# A nanobody against a betaproteobacterial carrier domain

A serine sits at the start of a helix on this target, between an aspartate and a leucine. In carrier domains, the serine of this motif typically holds the phosphopantetheine arm. The target is a carrier domain-containing protein from Betaproteobacteria, possibly just one domain of it, and the binder is a 122-residue nanobody. Every structure and binding effect described here comes from computation, not experiment.

Target sequence: MKNLAKQIIDEAIDEINADQDASGQIDKSSDTPLLSASSNVDSLALVRLLIAVERLVEEKTGKSVVVVDESAFESEQSPFTTVGALERHIETLLA

Starting nanobody: QVQLQESGGGLVQAGGSLRLSCAASGTDISLSVVGWYRQAPGKERELVAGISNKGNIYYADSVKGRFTISRDNAKNTVYLQMNSLKPEDTAVYYCAVIDFNIEGYGNIRSYWGQGTQVTVSS

Numbering runs sequentially along each chain, with no antibody scheme. The serine is target S43, flanked by D42 and L44. Each trial makes one or more swaps in the reference, the best nanobody so far, and is compared with it.

## 1. S110->L

Binder S110, in CDR3, rests against target D69. With leucine there, computed binding goes down. The variant cannot be placed reliably, so its contacts are unknown, but a greasy side chain is plausibly a poor neighbour for a carboxylate. The starting design remains the reference.

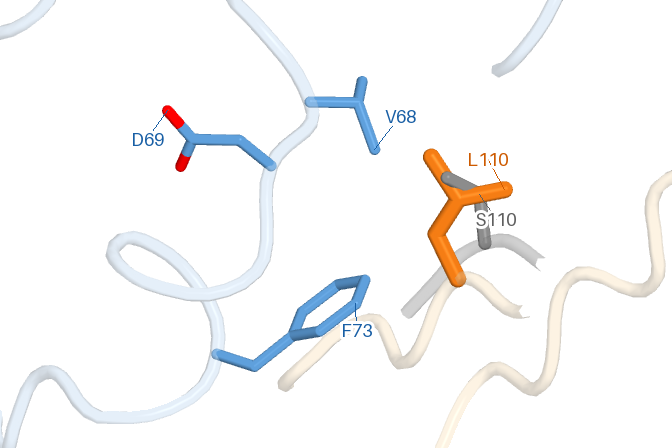
S110->L near target V68, D69 and F73, with the old side chain in gray, the new one in orange and target residues in blue. Throughout, dashed lines are the polar contacts of just the one model drawn; the description keeps to bonds found in a majority of the models.

## 2. Y105->S

In CDR3, Y105 lies against target S75 and E76, and its backbone hydrogen-bonds to S78. Computed binding holds about level after the swap. The serine only grazes target F73 and S78, while binder R109 comes to rest on F73. The ring seems to contribute little, or the new contact makes up for it. The swap is not kept.

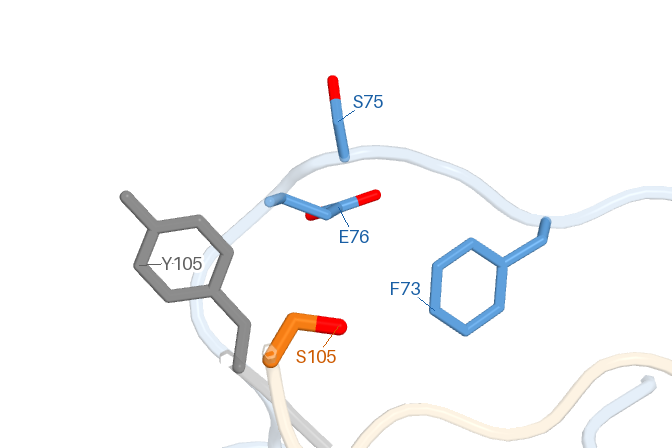
Y105->S with target F73, S75 and E76.

## 3. S52->I

S52, in CDR2, hydrogen-bonds to target D42. Isoleucine sends computed binding sharply down, and no dependable pose emerges. The swap removes a hydroxyl and sets a branched hydrocarbon beside a charge, so both the lost bond and crowding are likely costs. The reference stands.

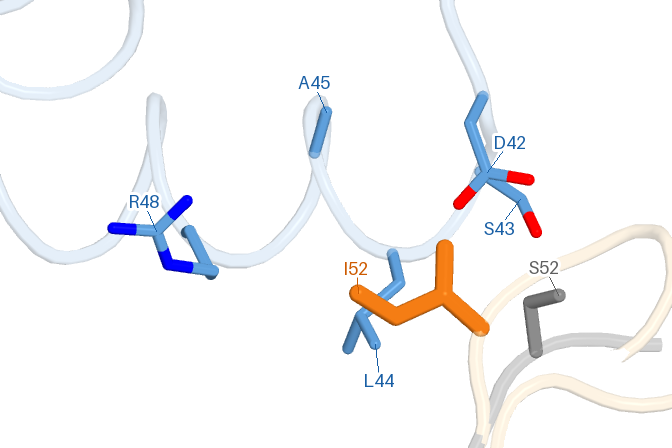
S52->I laid onto the earlier pose, near target D42, S43 and L44.

## 4. G50->A and I57->S

Both CDR2 residues only brush target L44. Computed binding goes down for the pair, which is discarded. Without a trustworthy pose, the contacts offer no explanation, and either swap could be responsible.

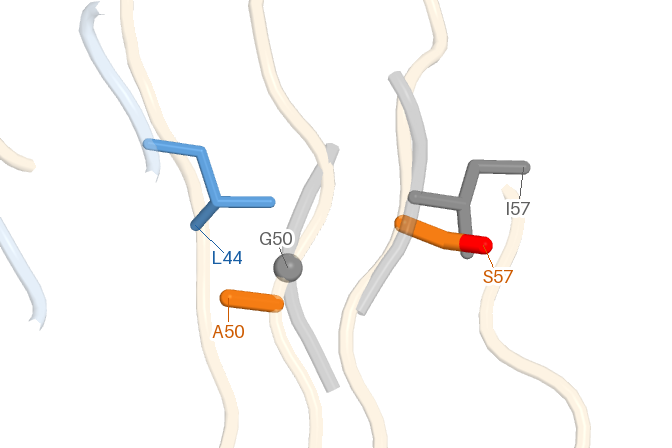
G50->A and I57->S beside target L44.

## 5. S52->L and I102->L

S52 supplies its hydrogen bond to target D42, while I102, in CDR3, lies on the target loop of L35, S36 and A37. The result is a steep drop in computed binding, with the pose left uncertain. Trial 3 makes a hydrophobic residue at 52 the likelier cause, though I102->L may add to it. Neither swap is kept.

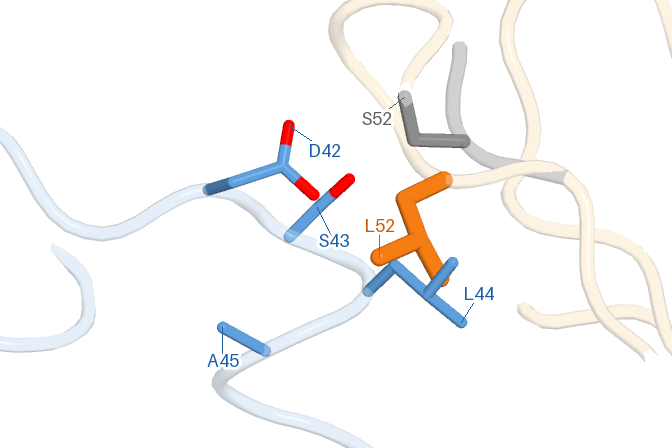
S52->L laid onto the earlier pose, near target D42, S43 and L44.

## 6. I57->F and Y58->K

In CDR2, I57 skims target L44, and Y58 presses on L44 and R48. Together the swaps take computed binding down and are set aside. The variant has no reliable placement. Lysine would remove a broad packing surface and bring a positive charge near R48, a plausible cost that cannot be separated from the effect of F57.

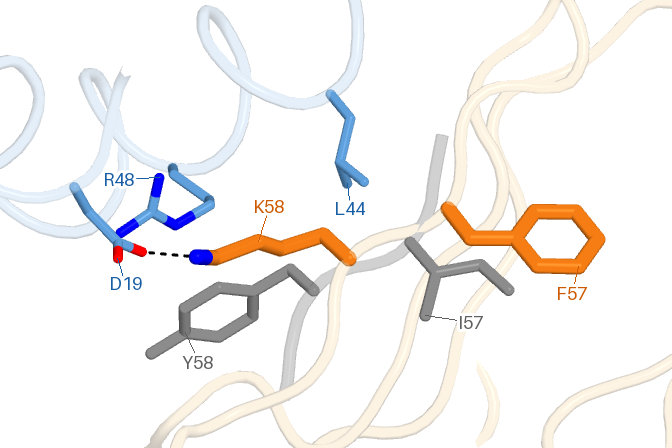
Y58->K and I57->F with target D19, L44 and R48.

## 7. N53->E and G106->L

N53, in CDR2, hydrogen-bonds to target S43, and the backbone of G106, in CDR3, bonds to target S78. Computed binding goes up, and the variant becomes the reference.

E53 keeps the bond to S43, while L106 lightly touches target F73. Binder framework residue L47 gains packing on target I51. The backbone bonds to S78 disappear, as do binder I102's contact with A37 and binder R45's salt bridge to E54. A carboxylate may accept the serine's hydrogen bond better, or leucine may favor a different CDR3 shape, but neither swap can be credited alone.

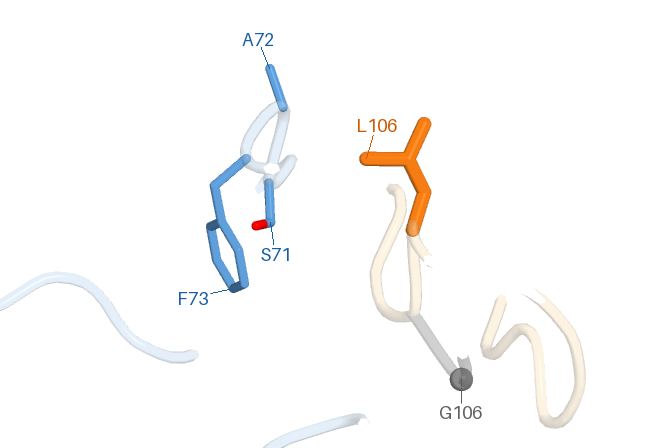
G106->L near target S71, A72 and F73, with the old binder laid onto the new pose.

## 8. S110->L

In this reference, S110 touches target D69 and hydrogen-bonds to the backbone of E70. Leucine brings computed binding down. It makes only glancing contact with E70 and has no hydroxyl to offer, so its bulk probably suits this acidic edge poorly. Serine stays.

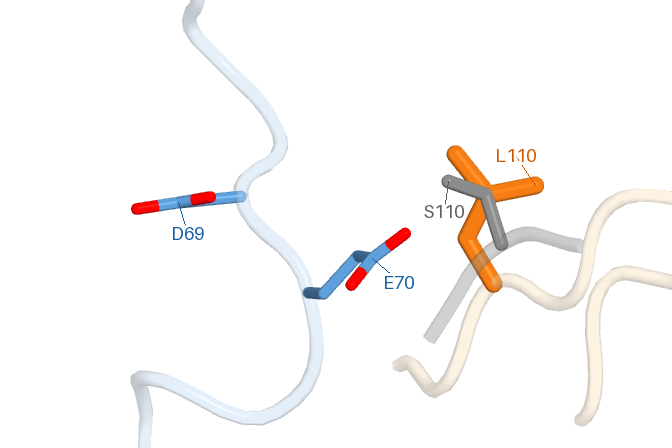
S110->L beside target D69 and E70.

## 9. I98->Y

I98, in CDR3, sits against V47 on the target helix. With tyrosine, computed binding goes up, and the swap is carried forward. Y98 rests on the same valine, while binder S110 loses its contacts with D69 and E70. The contacts do not explain the gain, though a broad ring may cover this hydrophobic surface more fully.

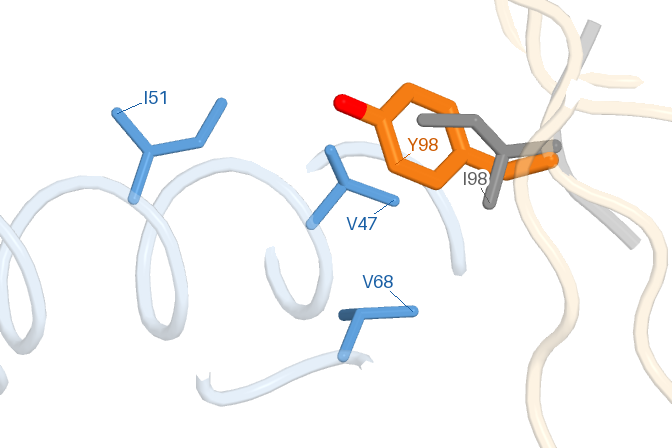
I98->Y with target V47, I51 and V68.

## 10. V33->T and Y98->I

V33, in CDR1, nestles against target S43, L44 and V47, and Y98 also touches V47. Down goes computed binding, leaving the reference unchanged.

T33 hydrogen-bonds to S43 and stays on L44 but leaves V47, which I98 still touches. Contact with target L46 passes from binder I108 to F100. Undoing trial 9 probably accounts for at least part of the loss, and threonine's own effect is unresolved.

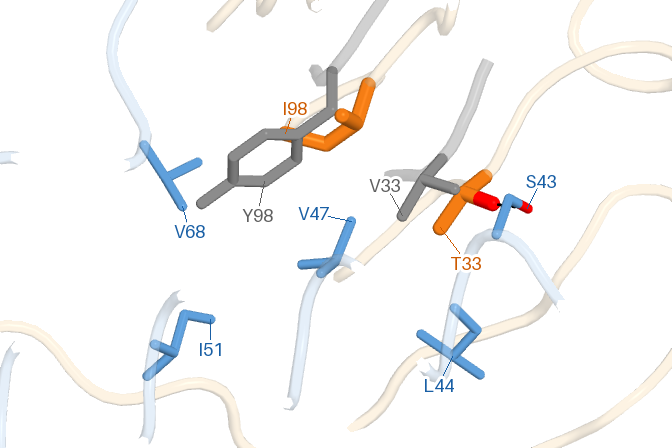
V33->T and Y98->I with target S43, L44 and V47.

## 11. Y105->S

Y105 now makes only faint contact with target F73. The swap leaves computed binding essentially unchanged and is not adopted. Serine just reaches target S78, so neither side chain appears to do much in this pose.

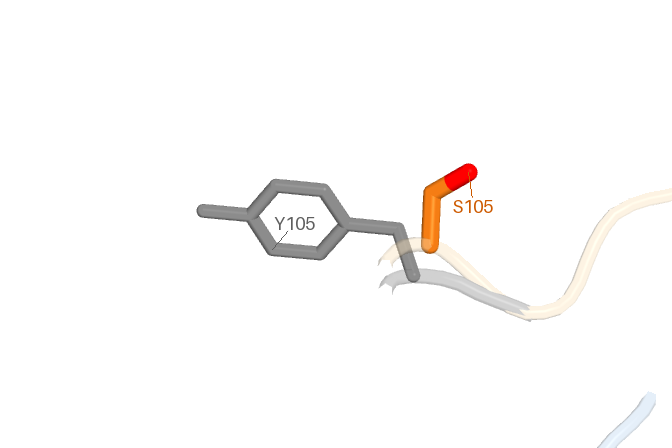
Y105->S, with no target residue close enough to be drawn.

## 12. Y105->I and S110->P

Both CDR3 residues are at the fringe of the interface, Y105 grazing target F73 and S110 grazing V68. Computed binding goes up, making this the new reference.

The pose shifts. I105 settles on target L35, S36 and A37, while P110 has no stable partner. Binder L106 gains target S43, and I108 gains L50 and F73. Meanwhile, binder F100 lets go of L35 and S43, and V33 leaves V47. Isoleucine's branched hydrocarbon suits the L35 loop, and proline may stiffen CDR3 in this arrangement, but their shares of the gain are unknown.

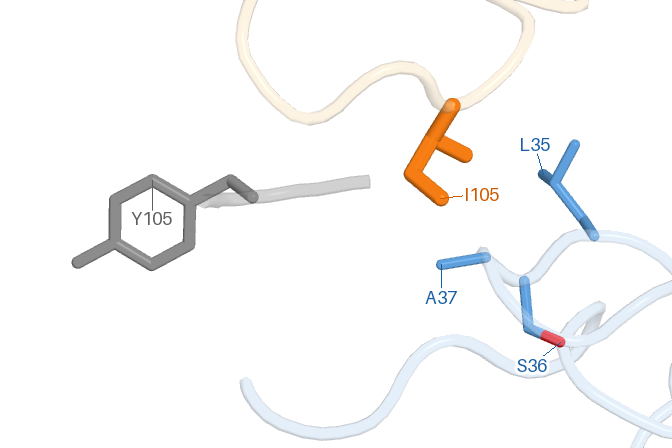
Y105->I against target L35, S36 and A37, with the old binder laid onto the new pose.

## 13. F100->L and P110->L

In CDR3, F100 only brushes target S43, and P110 makes no lasting contact. This pair takes computed binding down and is dropped.

The pose moves again, with L100 on target L35 and S43, L110 on V68, and binder V33 back on V47. However, I105 loses L35 and S36, and L106 loses S43. The new contacts seem to displace more useful ones.

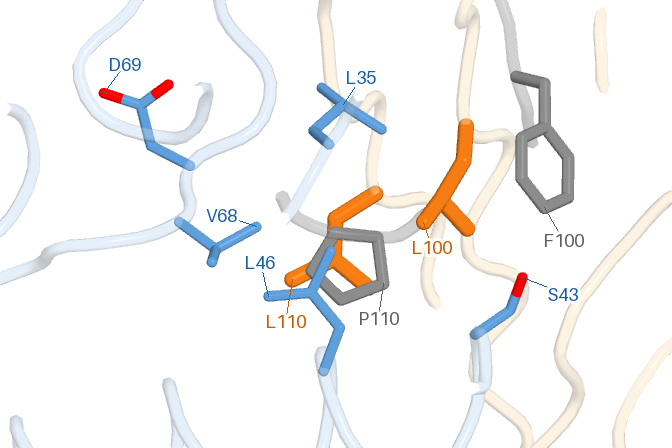
F100->L and P110->L near target L35, S43 and V68, with the old binder laid onto the new pose.

## 14. E53->S and I105->Y

E53 hydrogen-bonds to target S43, and I105 covers target L35, S36 and A37. Computed binding goes down by a wide margin, so the reference holds.

S53 scarcely reaches S43, and Y105 keeps S36 and A37 but misses L35. Serine is probably too short for the bond, and the flat ring may fit the loop less well than isoleucine. Either or both could drive the loss.

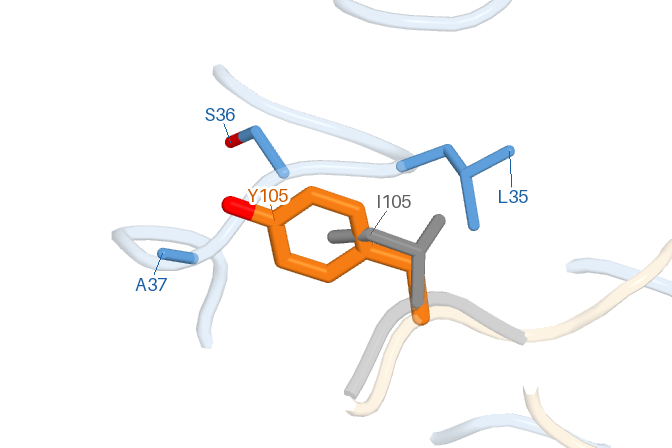
I105->Y beside target L35, S36 and A37.

## 15. P110->L

P110 has no steady partner on the target. Replacing it moves computed binding down, and proline is retained.

L110 merely skims target V68. Binder V33 regains V47 and F100 regains L35 and S43, but I105 slips off L35 and S36, and binder L47 leaves R48. Position 110 thus seems to act at a distance by shaping CDR3. This swap could also explain the decline in trial 13 without F100->L.

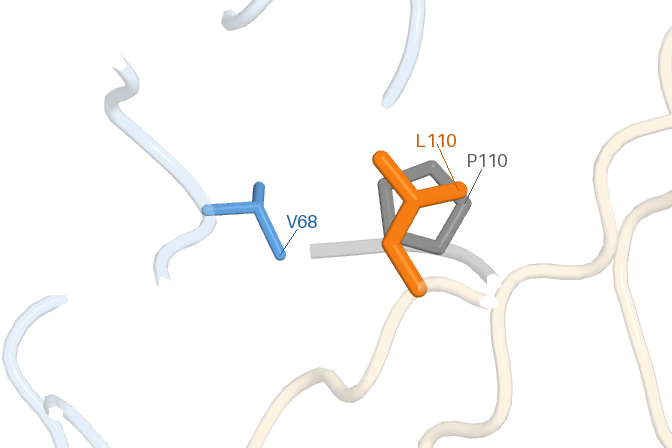
P110->L near target V68, with the old binder laid onto the new pose.

## 16. S52->I and R109->I

S52 bonds to target D42, and R109, in CDR3, lies against target F73. A large fall in computed binding follows, with no credible pose, and both swaps are discarded. S52->I did comparable harm alone in trial 3, so the result says little about R109.

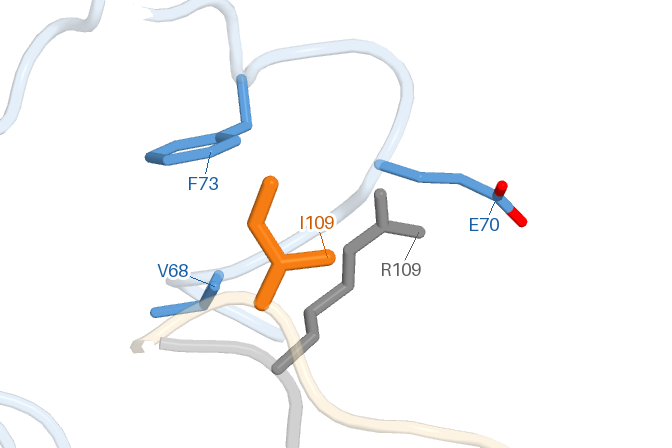
R109->I with target V68, E70 and F73.

## 17. V33->A and N56->K

V33 contacts target S43 and L44, while N56, in CDR2, rests on D42 and hydrogen-bonds to it. Computed binding stays much the same, and the reference is kept.

A33 only grazes S43. K56 brushes D42 and L44 without forming a salt bridge. The old contacts may be dispensable, or a favorable charge near D42 may offset their loss.

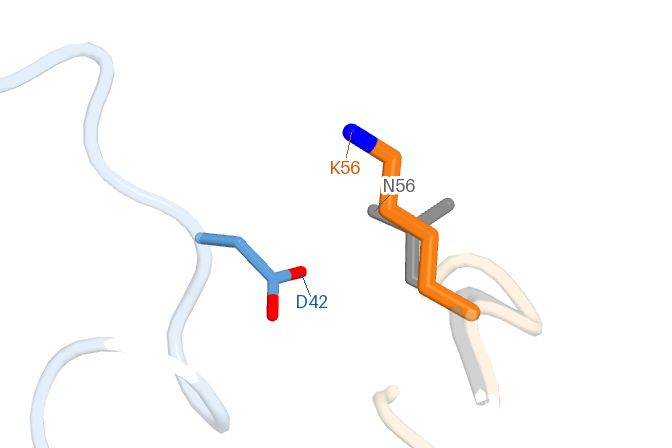
N56->K beside target D42.

## The best design

The variant from trial 12 is the overall best, carrying N53->E, I98->Y, Y105->I, G106->L and S110->P. Its computed binding is far above that of the start, and its interface is predicted with confidence.

Final nanobody: QVQLQESGGGLVQAGGSLRLSCAASGTDISLSVVGWYRQAPGKERELVAGISEKGNIYYADSVKGRFTISRDNAKNTVYLQMNSLKPEDTAVYYCAVYDFNIEGILNIRPYWGQGTQVTVSS

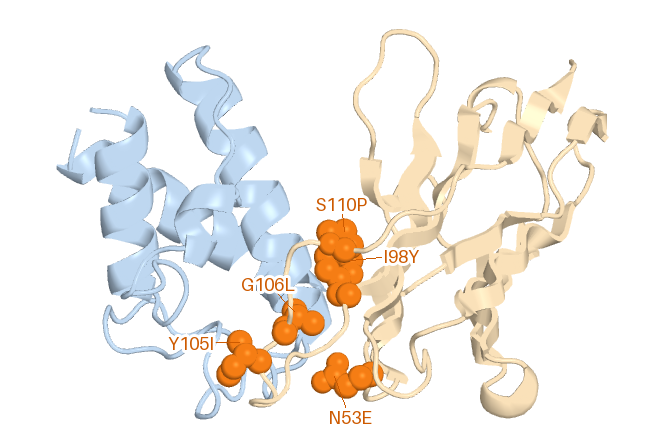
The final complex, with the target in pale blue, the binder in pale orange and side chains that differ from the start as orange spheres.

## What this target wants

At target D42 and S43, the predictions favor hydrogen-bonding partners: a small serine at binder position 52 and a longer polar residue, such as glutamate, at 53. Binder N56 also bonds to D42, but appears more replaceable.

Along the target helix, they favor hydrophobic and aromatic cover. Tyrosine beats isoleucine at binder position 98, over V47. Binder Y58 lies on L44 and R48, and framework Y37 and L47 meet I51.

In CDR3, the favored arrangement puts branched hydrophobic residues against the target: I105 on the L35 loop, L106 on S43, and I108 among L35, L50, V68, F73 and F80. Proline at 110 appears to support it. At the rim, binder K64 forms a salt bridge with target D19, and binder E44 sits near the like-charged E58, though neither position is tested.

The predictions argue most strongly against bulky hydrophobic residues at 52, and against combining serine at 53 with tyrosine at 105. They also consistently disfavor leucine at 110.